A binder for this site on the bacterial ferric uptake regulation protein has to cover a chemically mixed surface. A tryptophan and aliphatic side chains lie among lysines, glutamates and small polar residues, spread over helices and loops, so nonpolar surface must be buried without stranding the charges beside it.

The target sequence was: MKVIQNISAELLKADIKPSWQRIKIYEFILNNNIHPTVDTVYKKLVKEIPTLSKTTVYNTLKLFEEHHLIKNVNIEENEIRYDAQNHIHGHFKCTQCGKIFDFDYNYNDLKYSGLDGFILNQTDVITKGICKSCKEKNKFE

The starting design, a helical minibinder of 65 residues, was: SMEEERRYYLSLARELLAEVSNEDLKDYIEEIMEILRNTDNPEIFAQAKRYLLALIEFHEREQRQ

Structure prediction before any mutation:
Amino acid sequence: MKVIQNISAELLKADIKPSWQRIKIYEFILNNNIHPTVDTVYKKLVKEIPTLSKTTVYNTLKLFEEHHLIKNVNIEENEIRYDAQNHIHGHFKCTQCGKIFDFDYNYNDLKYSGLDGFILNQTDVITKGICKSCKEKNKFE
Amino acid sequence: SMEEERRYYLSLARELLAEVSNEDLKDYIEEIMEILRNTDNPEIFAQAKRYLLALIEFHEREQRQ
């Protein structure tokens, strides 16, 4: 269960002017660990904000990303998924149900071949396969 | 009733607006007030109420620092 924080204070720390729409969009991402797309956010929130447009959602998520409140998960080819978590972690995509799962890893334990003398500024760990739930469903086919 | 709560929470918002100096927060509080004033949707009203109370709590914590 997540405790409601003062989201306006978080936006101000990131140099983002608070507004009703921005607060609701950020709150949705914080409270739902589903790695939403623009479309997912829009479809959920337009019911509560009838004047909301997909363009507004897109621009708001871009603003949040530019100000480091959220990150692009970098796991989809055709659409962007976002994550508001602030610690280093990996992402797993189930190729059967399409769900994205978070997992912890220690990036200091990663070993590289062929990068001697390189400076590494970013490392993303992405895995794809069959999640536990889908694996159980496959037993009954 | 929602009309009684509307008057009460608008009164709280006016008090908060008078105490806050940040212009962006003032604009946000005024936006919340407009929503409280005009909505007939109980869910939207409840959300505006929760956001206002969170701002009041944040402001009170800042005053103690």

All structures and all changes in binding described here were predicted, not measured.

At the outset, the binder's second helix lay against target L12 and the stretch from K17 to I23. Its third helix reached target W20, I23, K24, E27 and E48, and farther along, N6 and A9. Each round made substitutions in the best design so far and was compared with that design.

The first round changed L to V at position 25, E to D at position 31, Y to Q at position 51 and A to R at position 54. Predicted binding was sharply reduced, and the variant could not be placed reliably on the target. Binder L25 had rested on target L12, and binder E31 had hydrogen-bonded to the backbone of target W20. Binder Y51 had lain against target W20, I23, K24 and E27, while A54 only grazed target N6. Shorter side chains and the loss of a ring may have stripped away several supports at once, but no single substitution could be blamed. The starting design was retained.

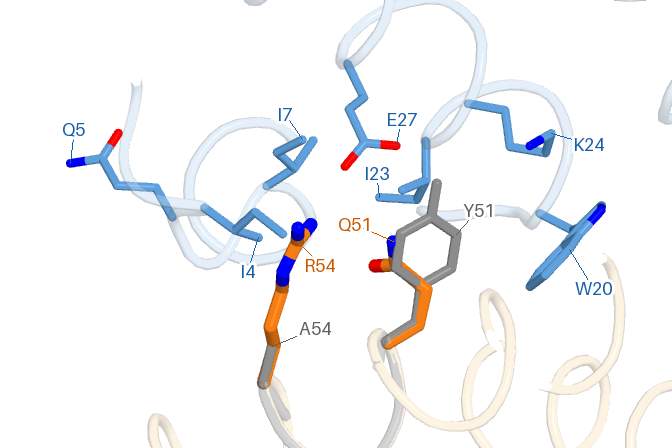
Y to Q at position 51 and A to R at position 54, overlaid on the earlier pose near target W20, I23, K24 and E27, with old side chains gray, new ones orange and target residues blue. The close-ups each come from a single predicted structure, whose polar contacts are dashed; the description keeps to bonds found in a majority of the models.

The second round changed Q to D at position 47, in the third helix, and predicted affinity rose. The glutamine had packed against target W20 and hydrogen-bonded to K24 and E48. The aspartate stayed against W20 and both packed on K24 and formed a salt bridge with it. It also brought a negative charge near target E48, but pairing with the lysine apparently outweighed that repulsion. This became the best design so far.

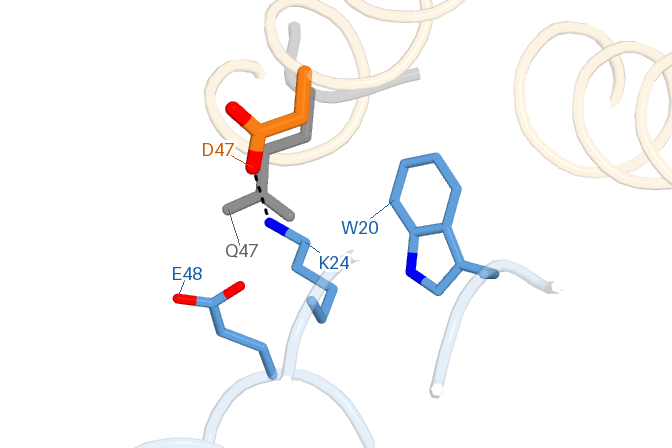
Q to D at position 47, with target W20, K24 and E48.

With E to N at position 5, predicted binding was unchanged. Neither side chain made lasting contact with the target from this spot in the first helix, so removing the charge had little to act on. The substitution was not kept.

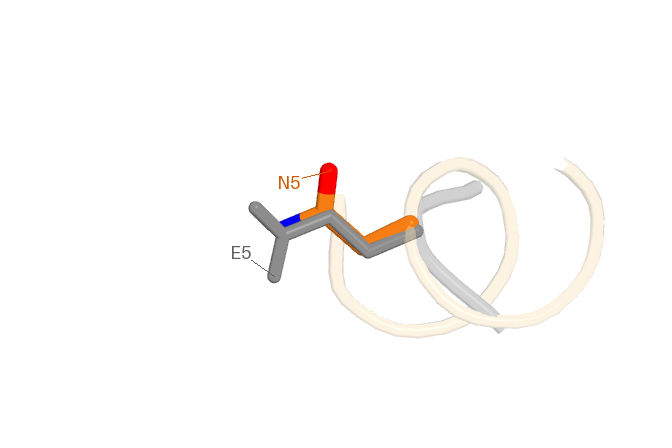
E to N at position 5, with no target residue close enough to draw.

The next round combined D to E at position 24, L to F at position 25, E to Q at position 31 and R to F at position 61. The predicted effect was strongly negative, and no dependable binding pose emerged. Binder D24, L25 and E31 had lined the second helix, meeting target K17, L12 and the S19 and W20 pair, respectively, whereas R61 only brushed target Q5. Added bulk or altered charge could have disturbed that fit, though this round could not separate the causes. All four were dropped.

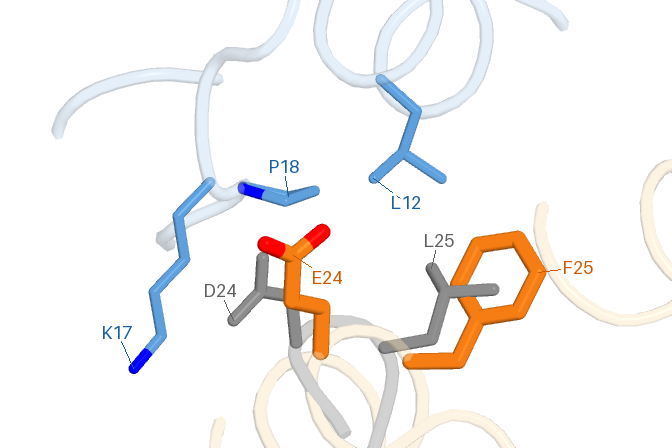
D to E at position 24 and L to F at position 25, overlaid on the earlier pose beside target L12, K17 and P18.

Changing I to L at position 32 left predicted affinity about where it was. The isoleucine had no persistent target contact, while the leucine reached target W20, and binder I44 now packed on that ring too. More contact with the tryptophan did not by itself bring a predicted gain, and I32 stayed.

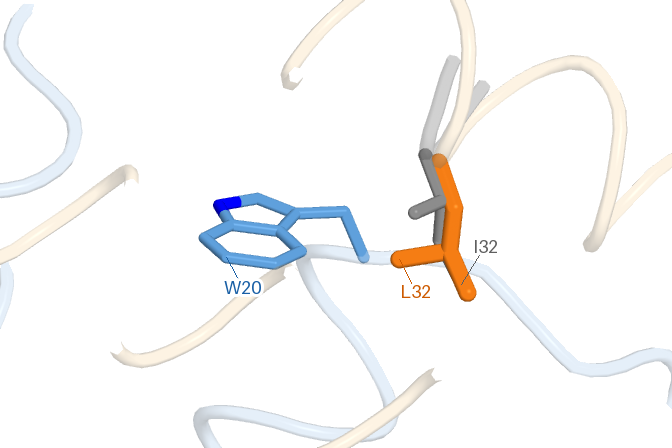
I to L at position 32, beside target W20.

For I to V at position 44, the predicted effect was neutral. Both side chains only skimmed target W20 and E48, so the lost methyl group probably contributed little. The best design so far remained the same.

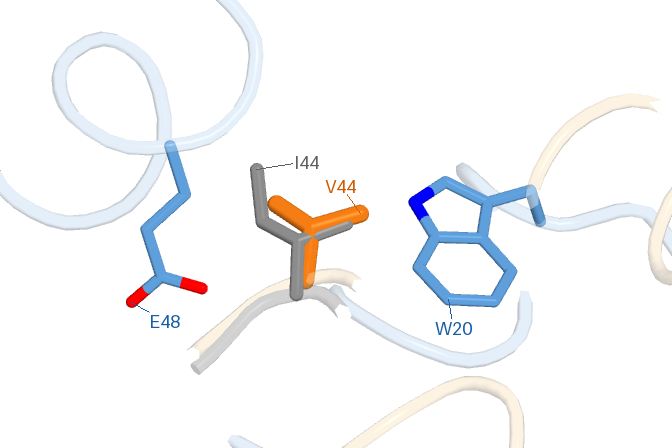
I to V at position 44, with target W20 and E48.

The seventh round changed Y to F at position 28, I to V at position 44, A to P at position 54 and F to D at position 58. Together they were predicted to improve binding. Binder F28 covered target S8, P18, S19 and I23 just as the tyrosine had, and V44 remained marginal. Where the alanine had only grazed target Q5, P54 packed against Q5 and N6. Position 58 traded packing on target A9 for a hydrogen bond from aspartate to N6. Binder R50 also came near the like charge of target K24.

A closer fit to the loop bearing Q5 and N6 was a plausible explanation, since a carboxylate readily accepts a hydrogen bond from an asparagine. The valine had been neutral alone, but the other three were never tested separately, so the credit belonged to the set. All four were carried forward.

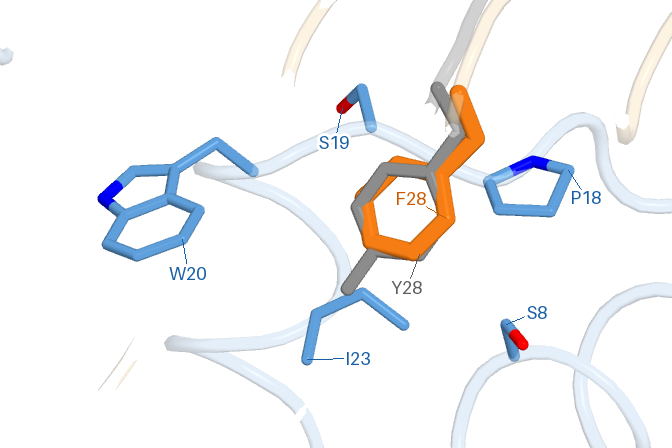
Y to F at position 28, with target S8, P18, S19, W20 and I23.

K to R at position 49 made no appreciable difference to predicted binding. The charge was conserved, and neither residue held a contact with the target. The lysine was retained.

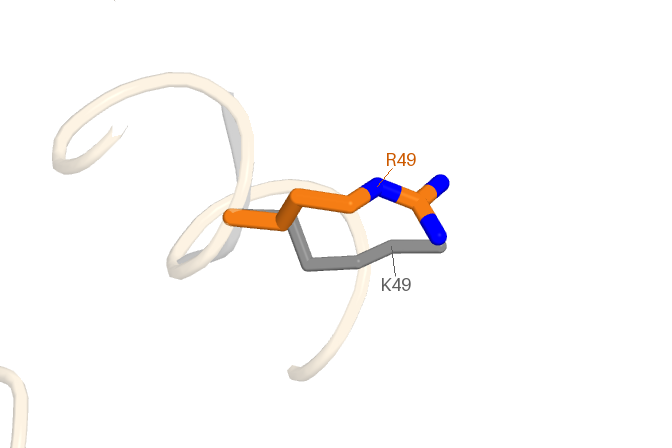
K to R at position 49, with no target residue within drawing range.

R to T at position 50 was predicted to impair binding. The arginine had formed a salt bridge with target E27, despite lying near the positive K24. The short, neutral threonine made no sustained contact, which suggested that the bridge was worth more than the repulsion cost. It was not adopted.

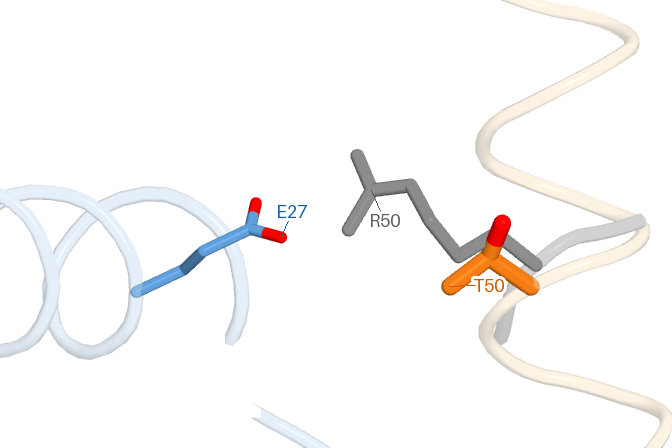
R to T at position 50, with target E27.

With R to N at position 50, predicted affinity also fell. The asparagine gave up the bridge to target E27 and made only glancing contact with I4. Both neutral replacements thus pointed to a need for length and positive charge here, and R50 stayed.

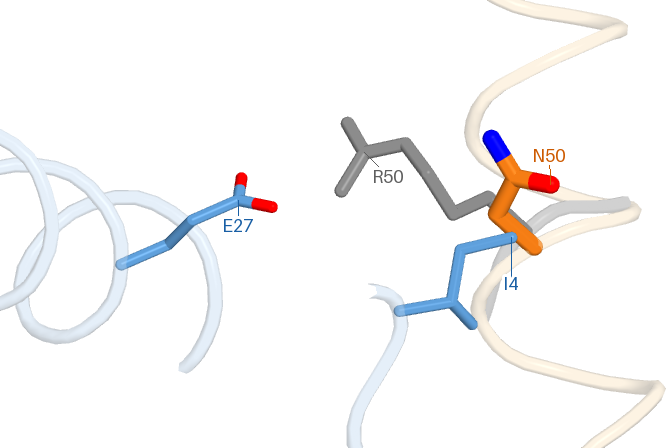
R to N at position 50, with target I4 and E27.

The following round changed D to N at position 27, F to V at position 28, E to Q at position 31 and L to F at position 55. This variant was expected to be a much weaker binder, and its position on the target was uncertain. Binder D27 had formed a salt bridge with target K17, the F28 ring had covered target S8, P18, S19 and I23, and binder E31 had bonded to the target's W20 backbone. Binder L55 had been peripheral. Neutralizing two acids while shrinking the ring plausibly undermined the second helix's hold, although the individual costs were unknown. None was kept.

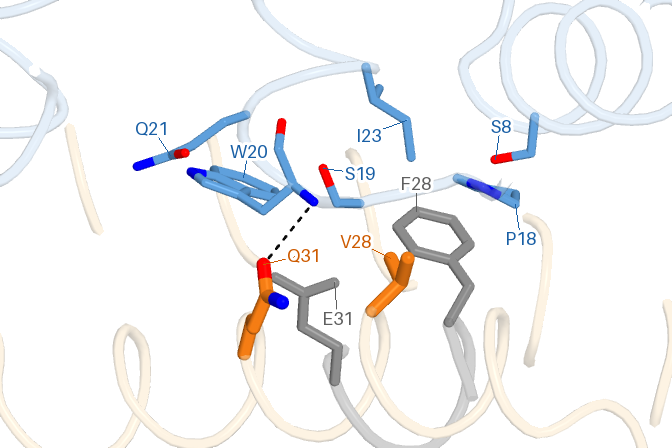
F to V at position 28 and E to Q at position 31, with target S8, P18, S19, W20, Q21 and I23.

After Y to F at position 51, predicted binding was essentially unchanged. The hydrogen bond to target E27 disappeared with the hydroxyl, but the ring still lay against W20, I23 and E27, and now against K24 as well. The ring therefore seemed to matter more than the hydroxyl. The tyrosine remained.

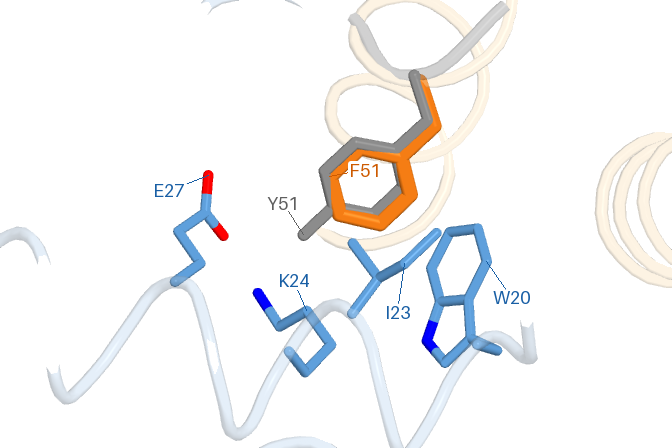
Y to F at position 51, with target W20, I23, K24 and E27.

L to I at position 55 improved predicted binding. Both isomers made only light contact with target N6 and S8 from the third helix, so the contacts did not explain the gain. The isoleucine joined the best design so far.

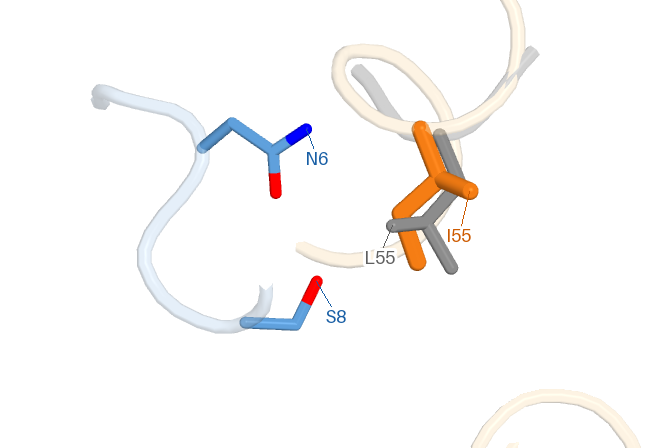
L to I at position 55, with target N6 and S8.

L to F at position 25, this time alone, caused a large fall in predicted affinity. The leucine had packed on target L12, and the phenylalanine touched S8 and A9 as well. Elsewhere, however, binder D47 lost its packing against target K24. The larger ring may have wedged the binder out of its preferred seating, a reminder that touching more residues need not mean fitting better. This substitution could also have accounted for much of the loss in the fourth round. The leucine stayed.

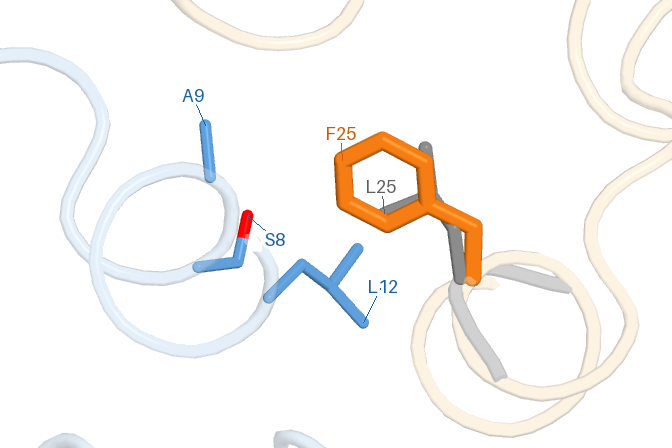
L to F at position 25, with target S8, A9 and L12.

The predicted effect of E to A at position 62 was negligible. Near the end of the third helix, neither residue engaged the target consistently, and the change was not retained.

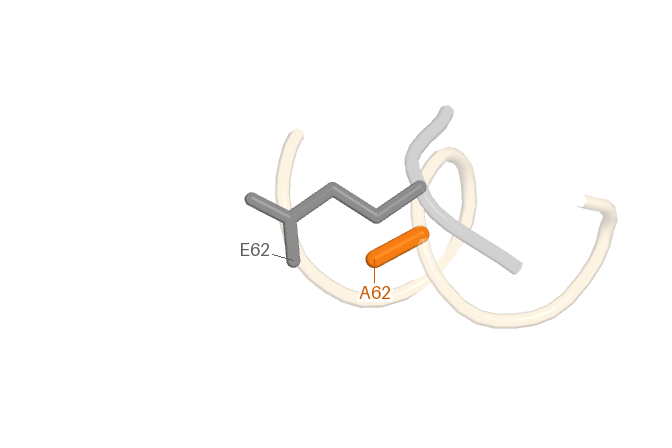
E to A at position 62, with no target residue near enough to show.

E to P at position 23 left predicted binding much the same. Neither residue had a stable target contact, and proline was probably tolerated because it sat at the start of the second helix, where a backbone NH is least needed. The glutamate was kept.

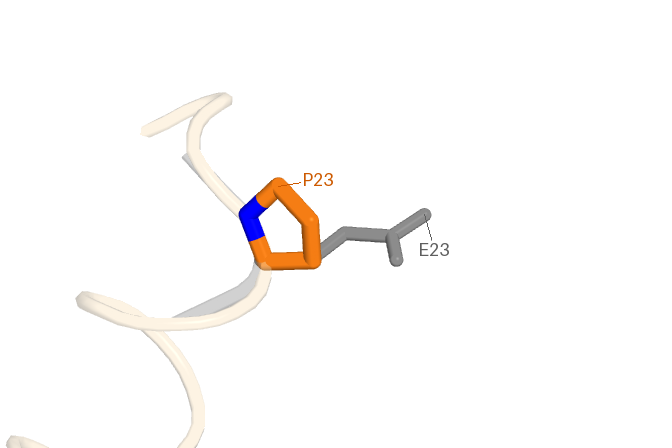
E to P at position 23, with no target residue close enough to draw.

The best design overall was the one reached in the thirteenth round: SMEEERRYYLSLARELLAEVSNEDLKDFIEEIMEILRNTDNPEVFADAKRYLLPIIEDHEREQRQ

It differed from the start by carrying F28, V44, D47, P54, I55 and D58. It was expected to be a much stronger binder than the starting design, and its interface was modelled with confidence.

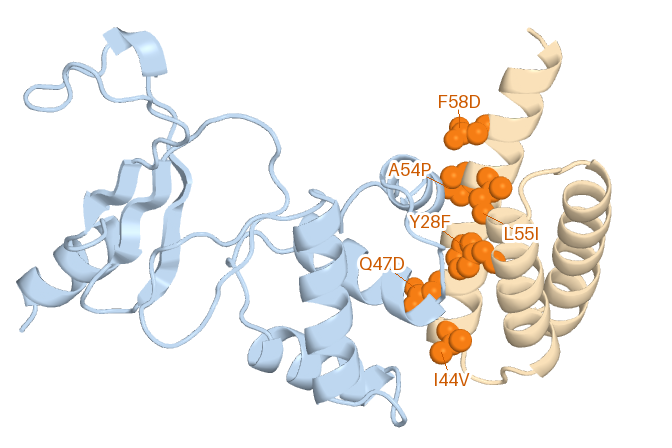
The final complex, with the target pale blue, the binder pale orange and side chains that differ from the start as orange spheres.

For this target, the predictions favored a nonpolar center bordered by matched charges. Binder I35, D47, A48 and Y51 gathered around target W20, with either tyrosine or phenylalanine serving at position 51. An aromatic ring at binder position 28 covered target P18 and I23, and leucine at position 25 suited target L12. The clearest charge preferences were aspartate at binder position 47 for target K24 and arginine at position 50 for target E27. Binder D24 and D27 against target K17, and E31 against the W20 backbone, persisted in the final interface, though none was tested alone. Near target Q5 and N6, the predictions favored isoleucine at position 55, and P54 and D58 as part of a combined change.

They argued against phenylalanine at position 25, short neutral residues at position 50, and altering several of the second helix's contacts at once. Substitutions away from the interface, or extra packing on W20 from position 32, offered no predicted benefit.